# Side-chain replacements in a minibinder for the Deinococcus UPF0102 protein DES52_10310

Target sequence: MKGADAEDLALKHLLDEGHELLARNFRVPGGELDLVTRQKGVVVFTEVKHRHATSHGAAAEMLTARKLALLRRTAAFFLHKTFGRDDVPCRFDFVAIQGDVSRGTLLHLENVE

Starting minibinder sequence: MTKKSERKMKRQYRDIEKEVKELEKEVAIMKKKGLDKEKTEELITKVENLKGEMEIIEEVLALMNQ

This is the structural model for those sequences.
């Protein structure tokens, strides 16, 4: 499955969970946000990864301290650009998709920071 | 990380662990009886995927607890 297909699956899951899409693939120099949604007044930044079951890429490669710092800076850009302020309630979520889209698994971890 | 988020991740981990144990028992039975090799392979793949989820949760919990 290509990365866009995994993002589509993650977005569908978030929409089913009552999220509203705000932005997708938001980019600035040095940073990118996969999915930005809002759920019950909270802006949610979701990082999406697709992994094959035999892959040994640990979550440490997907969710390192450096990666989290980059996500925080990019999220701050998004909030200022979109709302003109940075005191908007927000959180960071992680979605991991393992294996094929139709037969794989989806793990959603809320508030990983 | 909030205490609520940590508790939820630990519950997710335990639920996945239980499912893995049940599926491994089912796989062992199916292999012993020689039943439906295609379904057996599907279950094995699912076990591998669920173990991957457990690894992800372990690493997130470790990262968040410093």
């Amino acid at each position: 499955m290509k990365g866009a297909d995994a993002e589509d699956l993650a977005l569908k899951h978030l929409l089913d969970e009552g999220h509203e899409l705000l932005a997708r693939n938001f980019r600035v120099p040095g940073g990118e946000l996969d999915l930005v949604t809002r759920q019950k007044g909270v802006v949610v930044f979701t990082e999406v990864k697709h992994r094959h079951a035999t892959s040994h890429g640990a979550a440490a490669e997907m969710l390192t301290a450096r990666k989290l710092a980059l996500l925080r800076r990019t999220a701050a850009f998004f909030l200022h650009k979109t709302f003109g302020r940075d005191d908007v309630p927000c959180r960071f979520d992680f979605v991991a998709i393992q294996g094929d889209v139709s037969r794989g698994t989806l793990l959603h971890l809320e508030n990983v920071e | 990380m909030t205490k609520k988020s940590e508790r939820k991740m630990k519950r997710q981990y335990r639920d996945i662990e239980k499912e893995v144990k049940e599926l491994e028992k089912e796989v062992a039975i199916m292999k012993k009886k020689g039943l439906d090799k295609e379904k057996t392979e599907e279950l094995i793949t699912k076990v591998e995927n669920l173990k991957g989820e457990m690894e992800i949760i372990e690493e997130v919990l470790a990262l968040m607890n410093q």

All structures and binding outcomes described here are computed predictions, not measurements.

## The second helix and the target's strands

The first mutant, p.Asn49Ser/p.Ile57Val, shortens two side chains on the binder's second helix. In the starting design, the initial reference, Asn49 rests against target Gln98 and Thr105, and Ile57 against target Leu107. Predicted target engagement falls sharply, and the reference stands. No reliable binding mode emerges. Shorter side chains may fail to reach these partners, although neither replacement can be blamed individually.

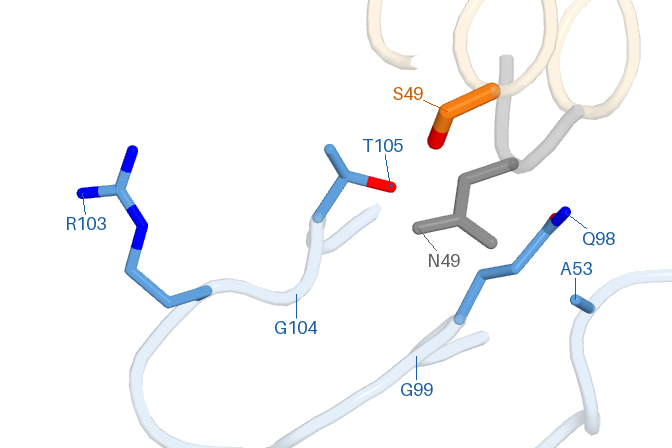
The p.Asn49Ser site with target Gln98, Arg103 and Thr105, showing the old side chain in gray, the new one in orange and target residues in blue. In every panel, a dashed line is a polar contact in that particular model; the text goes by what most predictions agree on, which may be fewer bonds.

In p.Glu53Leu/p.Ile56Thr, the outgoing glutamate hydrogen-bonds to target Thr105 and lies on Leu107, while the isoleucine contacts target Arg51, Phe94 and Leu107. The pair is predicted to favor binding and becomes the reference. Binder Leu53 spreads across target Ala96, Gln98, Thr105 and Leu107, whereas binder Thr56 makes only light contacts. A salt bridge between binder Glu42 and target Arg103 is lost. Leucine plausibly suits this largely nonpolar surface better than a carboxylate, but the two contributions are not separated.

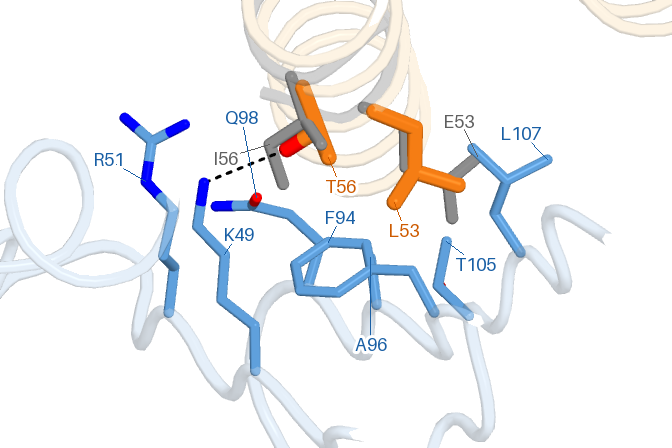
The p.Glu53Leu/p.Ile56Thr sites with target Arg51, Phe94, Ala96, Gln98, Thr105 and Leu107.

The mutant p.Val60Leu enlarges a residue seated among target Leu63, Phe94, Leu109 and Val112. Its modelled binding is severely impaired, and it is discarded. The leucine retains target Leu63 and Phe94 but loses the other two partners. Both side chains are hydrophobic, so the difficulty is probably one of size or shape.

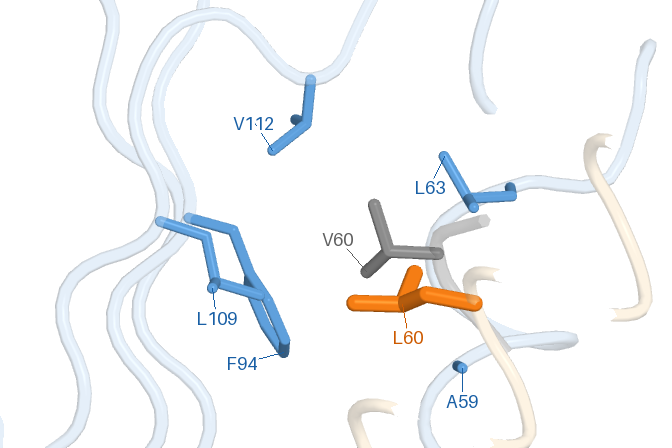
The p.Val60Leu site with target Leu63, Phe94, Leu109 and Val112.

With p.Gly52Trp, a large ring is introduced where the binder only grazes target Arg51 and Gln98. The result is a much worse predicted binder, leaving the reference unchanged. The tryptophan reaches target Lys49, Arg51, Ala96 and Gln98, but binder Asn49 loses target Thr105 and binder Val60 loses target Leu63. The bulk seems to disturb the seating of the helix on both sides.

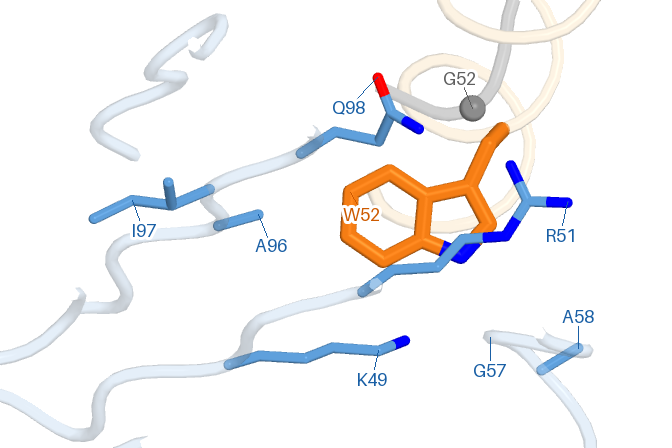
The p.Gly52Trp site with target Lys49, Arg51, Ala96 and Gln98.

The mutant p.Gln12Met/p.Thr56Gln involves both binder helices. Gln12, on the first, hydrogen-bonds to the backbone of target His108, and Thr56 brushes target Arg51, Leu63, Phe94 and Ala96. Computed engagement is greatly reduced, and the pair is dropped. The complex has no dependable geometry. Methionine cannot reproduce the amide's hydrogen bond, and glutamine may crowd position 56, but this mutant cannot distinguish those explanations.

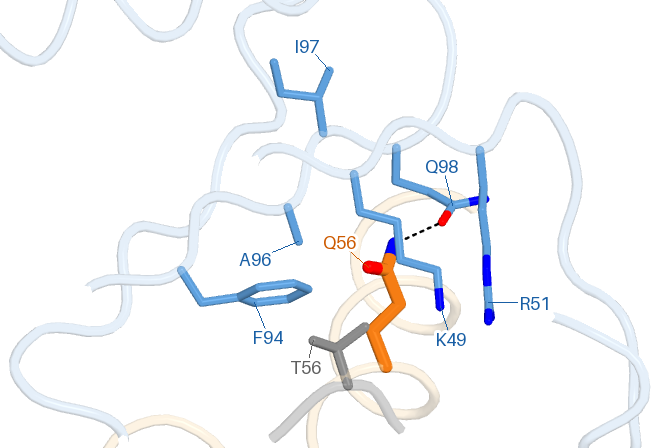
The p.Thr56Gln site with target Arg51, Phe94 and Ala96.

## The binder's C-terminal end and nonpolar contacts

The replacement p.Leu63Ala truncates a binder leucine lying against target Leu63 and Thr64. It is predicted to be roughly neutral for binding and is not adopted. The alanine has no persistent partner on the target, suggesting that packing at this end of the helix contributes little.

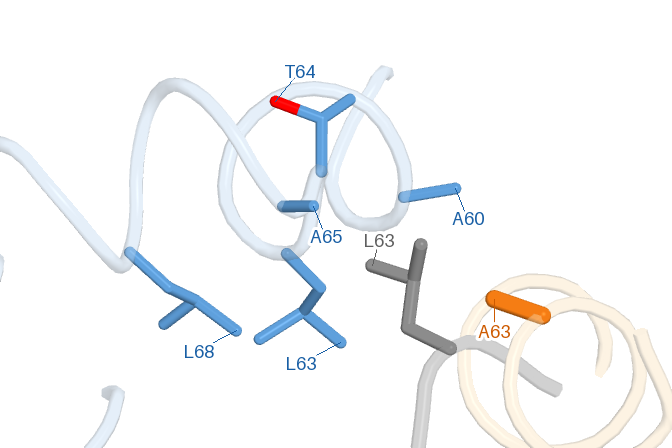
The p.Leu63Ala site with target Ala60, Leu63, Thr64 and Ala65.

In p.Leu53Val/p.Gln66Phe, the leucine covering target Ala96, Gln98, Thr105 and Leu107 is exchanged together with the terminal glutamine, which scarcely meets target Ala65. Predicted binding is badly impaired, so the reference holds. No convincing docked arrangement is found. Valine may be too short to span the leucine's patch, although an effect of the phenylalanine cannot be excluded.

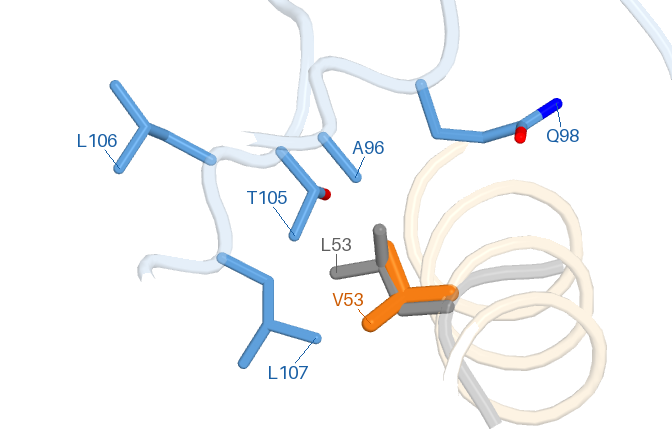
The p.Leu53Val site with target Ala96, Gln98, Thr105 and Leu107.

The mutant p.Met9Gln/p.Val60Asn places amides at two positions that both contact target Leu109 and Val112, with binder Val60 also touching target Leu63 and Phe94. It is expected to be a far poorer binder and is set aside. Binder Gln9 keeps only target Leu109, which binder Asn60 merely skims. Polar groups probably pay a price for shedding water against this hydrophobic patch, though their separate effects are unknown.

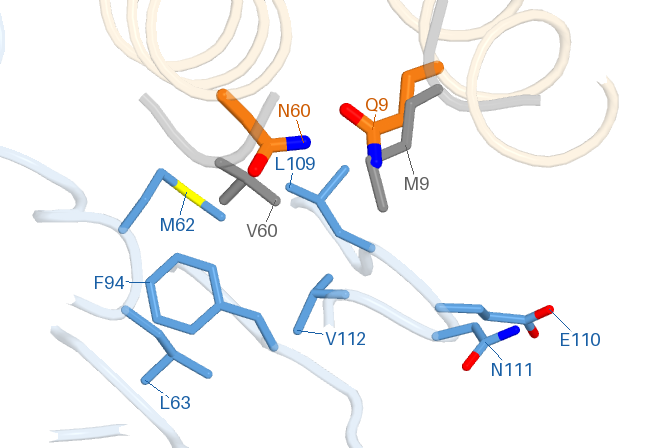
The p.Met9Gln/p.Val60Asn sites with target Leu63, Phe94, Leu109 and Val112.

## Contacts at target Arg103 and His108

The replacement p.Thr45Glu concerns a second-helix residue that leans on target Arg103. Predicted engagement improves, and this mutant becomes the reference. The glutamate preserves the packing and adds a salt bridge to the arginine. Its length and negative charge offer a likely explanation for the gain.

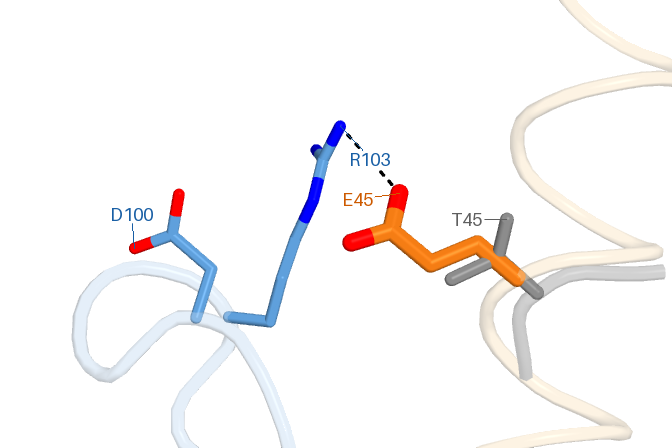
The p.Thr45Glu site with target Asp100 and Arg103.

Next, p.Gln12Met is examined alone, replacing the amide bonded to the backbone of target His108. It is strongly unfavorable for modelled binding and is not retained. Methionine settles against target Leu107 and Leu109, but the hydrogen bond disappears. Nonpolar contact apparently cannot substitute for this directional link, whose loss could also account for the earlier p.Gln12Met/p.Thr56Gln result.

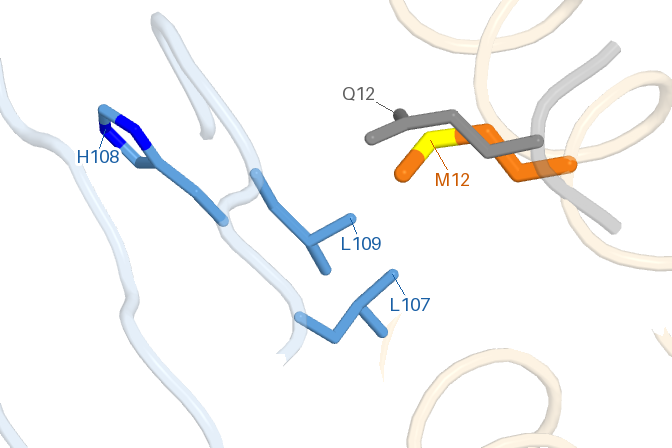
The p.Gln12Met site with target Leu107, His108 and Leu109.

The mutant p.Thr2Ser/p.Glu45Thr alters a binder loop residue in faint contact with target Asn111 and reverts the glutamate paired with target Arg103. Computed binding is impaired, and the reference keeps Glu45. Binder Ser2 behaves much like the threonine, while binder Thr45 makes no steady contact. The missing salt bridge is the probable cause, in agreement with the single replacement at position 45.

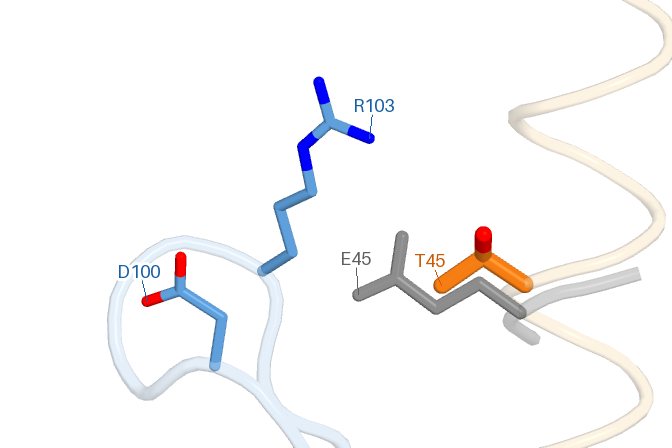
The p.Glu45Thr site with target Asp100 and Arg103.

## The target's Leu109 patch and neighboring surfaces

The mutant p.Met9Tyr/p.Val60Ala changes the methionine on target Leu109 and Val112 and the valine among target Leu63, Phe94, Leu109 and Val112. It is a better predicted binder and takes over as the reference. Binder Tyr9 lies on target Leu109 and hydrogen-bonds to the Glu110 backbone, while binder Ala60 touches the target only lightly.

The effects extend along the interface. The backbone of binder Gly52 and binder Glu55 gain hydrogen bonds to target Ser55, and binder Leu53 reaches target Leu106. Bonds from binder Met1, Ser5 and Thr56 to target Glu113, Glu110 and Arg51, respectively, are lost. The larger ring and smaller alanine may complement each other, but neither can be credited alone.

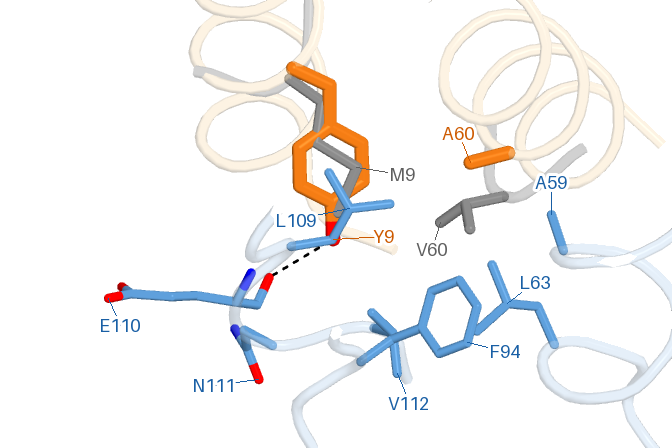
The p.Met9Tyr/p.Val60Ala sites with target Leu63, Phe94, Leu109, Glu110 and Val112.

In p.Met1Pro/p.Glu59Tyr, the outgoing methionine grazes the target's last three residues. The glutamate rests on target His56 and hydrogen-bonds to it and to the backbone of target Gly57 and Ala59. Predicted engagement is reduced, and the pair is not kept. Binder Pro1 just reaches target Asn111, while binder Tyr59 contacts target Ala59, Ala60 and Leu63 and bonds to the Ala60 backbone. Both bonds to target Ser55 vanish, as does the packing of binder Glu45 on target Arg103. Losing the carboxylate's network is a plausible cause, though the proline may contribute.

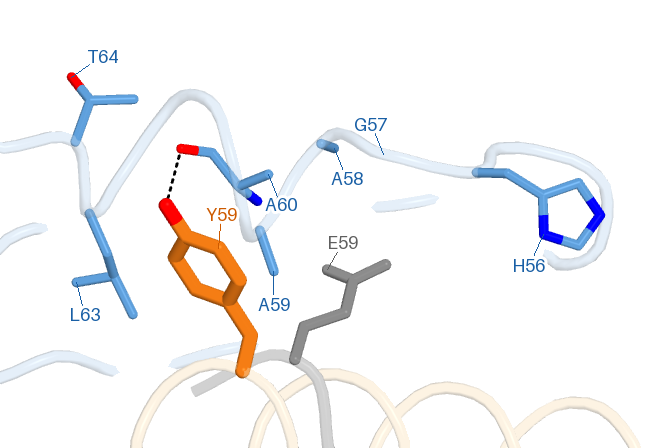
The p.Glu59Tyr site with target His56, Gly57, Ala59, Ala60 and Leu63.

The mutant p.Ala60Val/p.Leu63Ser replaces an alanine loosely touching target Ala59, Leu63 and Leu109, and a leucine resting on target Ala59 and Leu63. It is predicted to be about neutral for binding, and the reference stays. Binder Val60 sits more firmly on target Leu63 and Leu109, binder Ser63 makes little contact, and the bonds to target Ser55 are lost. These changes may offset each other, but alanine does not appear indispensable at position 60.

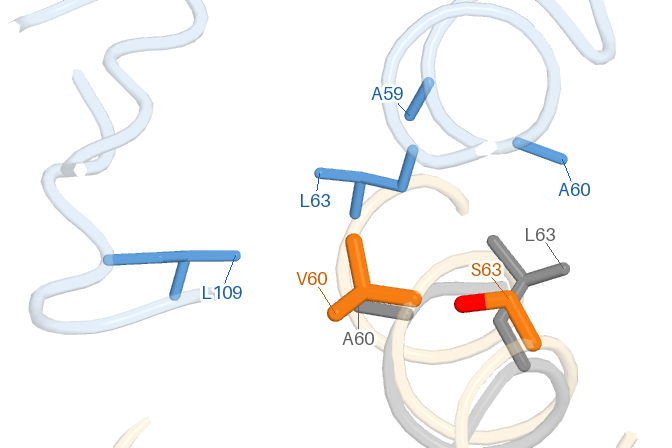
The p.Ala60Val/p.Leu63Ser sites with target Ala59, Ala60, Leu63 and Leu109.

With p.Tyr9Val/p.Glu42Asp, the tyrosine engaging target Leu109 and Glu110 changes along with a second-helix glutamate lying against target Arg103. Modelled binding is heavily impaired, and neither replacement is carried forward. Binder Asp42 forms a salt bridge with the arginine, but binder Val9 retains only target Leu109. Binder Leu53 loses target Ala96, and the bonds to target Ser55 disappear. Removal of the tyrosine is the likelier cause, although it is not isolated.

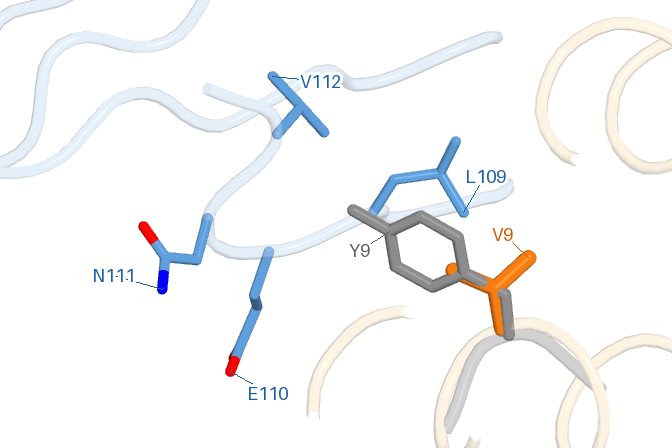
The p.Tyr9Val site with target Leu109, Glu110 and Val112.

The replacement p.Ile57Arg puts a long, charged side chain where isoleucine contacts target Leu107. The mutant is a far worse predicted binder and is discarded. No credible complex is obtained, presumably because arginine is poorly accommodated against a leucine that suits close hydrocarbon packing.

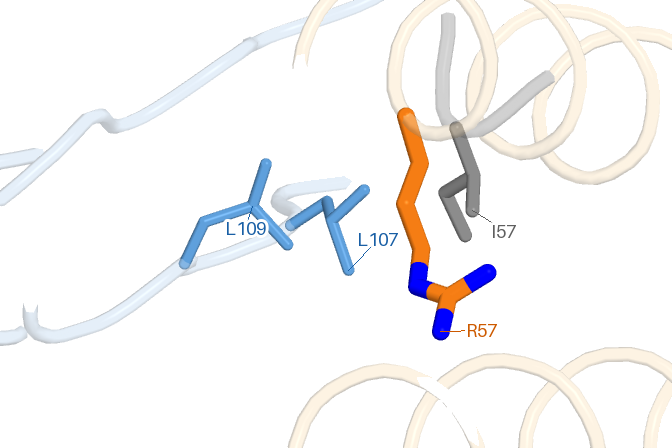
The p.Ile57Arg site with target Leu107 and Leu109.

In p.Tyr9Ile/p.Asn49Thr, the tyrosine on target Leu109 and Glu110 is exchanged together with the asparagine on target Gln98 and Thr105. Computed engagement drops steeply, and the reference is retained. Binder Thr49 keeps both partners, while binder Ile9 contacts target Leu109 without the backbone bond. The binder shifts, gaining a salt bridge from its Glu55 to target Arg51 but losing contacts at target Ser55, Arg103 and Leu106. As with valine, a branched aliphatic residue seems a poor substitute for Tyr9, though the threonine may share responsibility.

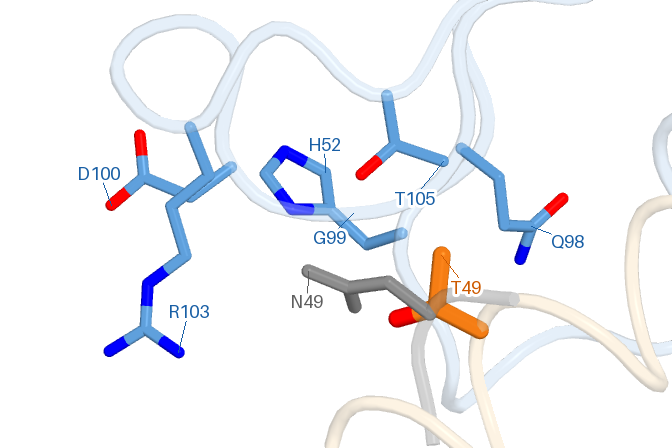
The p.Asn49Thr site with target Gln98, Arg103 and Thr105.

## What the target asks of a binder

The best design carries p.Met9Tyr/p.Thr45Glu/p.Glu53Leu/p.Ile56Thr/p.Val60Ala. It has a confidently modelled interface and is predicted to bind far better than the starting design.

Its sequence is: MTKKSERKYKRQYRDIEKEVKELEKEVAIMKKKGLDKEKTEELIEKVENLKGLMETIEEALALMNQ

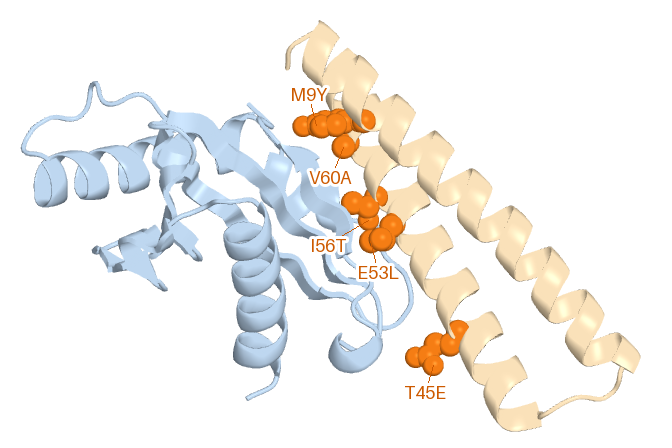
The final complex, with the target in pale blue, the binder in pale orange and side chains that differ from the start as orange spheres.

The predictions favor a nonpolar center over the target's strands, with binder Leu53 spanning target Ala96 to Leu107 and binder Thr56 and Ile57 adjoining target Leu107. They also favor small side chains at close approaches: glycine at binder position 52, and alanine or valine at 60, beside Tyr9 on target Leu109.

Around this center, the predictions favor specific polar partners. The clearest are binder Gln12 at the target His108 backbone and binder Glu45 at target Arg103. Evidence from paired replacements also supports binder Tyr9 at the target Glu110 backbone, Glu59 at the target His56 loop, and Asn49 on target Gln98 and Thr105. Binder Lys8 pairs with target Glu110 and binder Glu55 with target Ser55, but neither position is varied. Binder position 63 appears tolerant of smaller residues.

The predictions argue against bulk at binder positions 52 and 60, arginine at 57, and exchanging the Gln12 hydrogen bond for hydrophobic contact. With less certainty, they disfavor amides at 9 and 60, valine or isoleucine at 9, and valine at 53 or 57.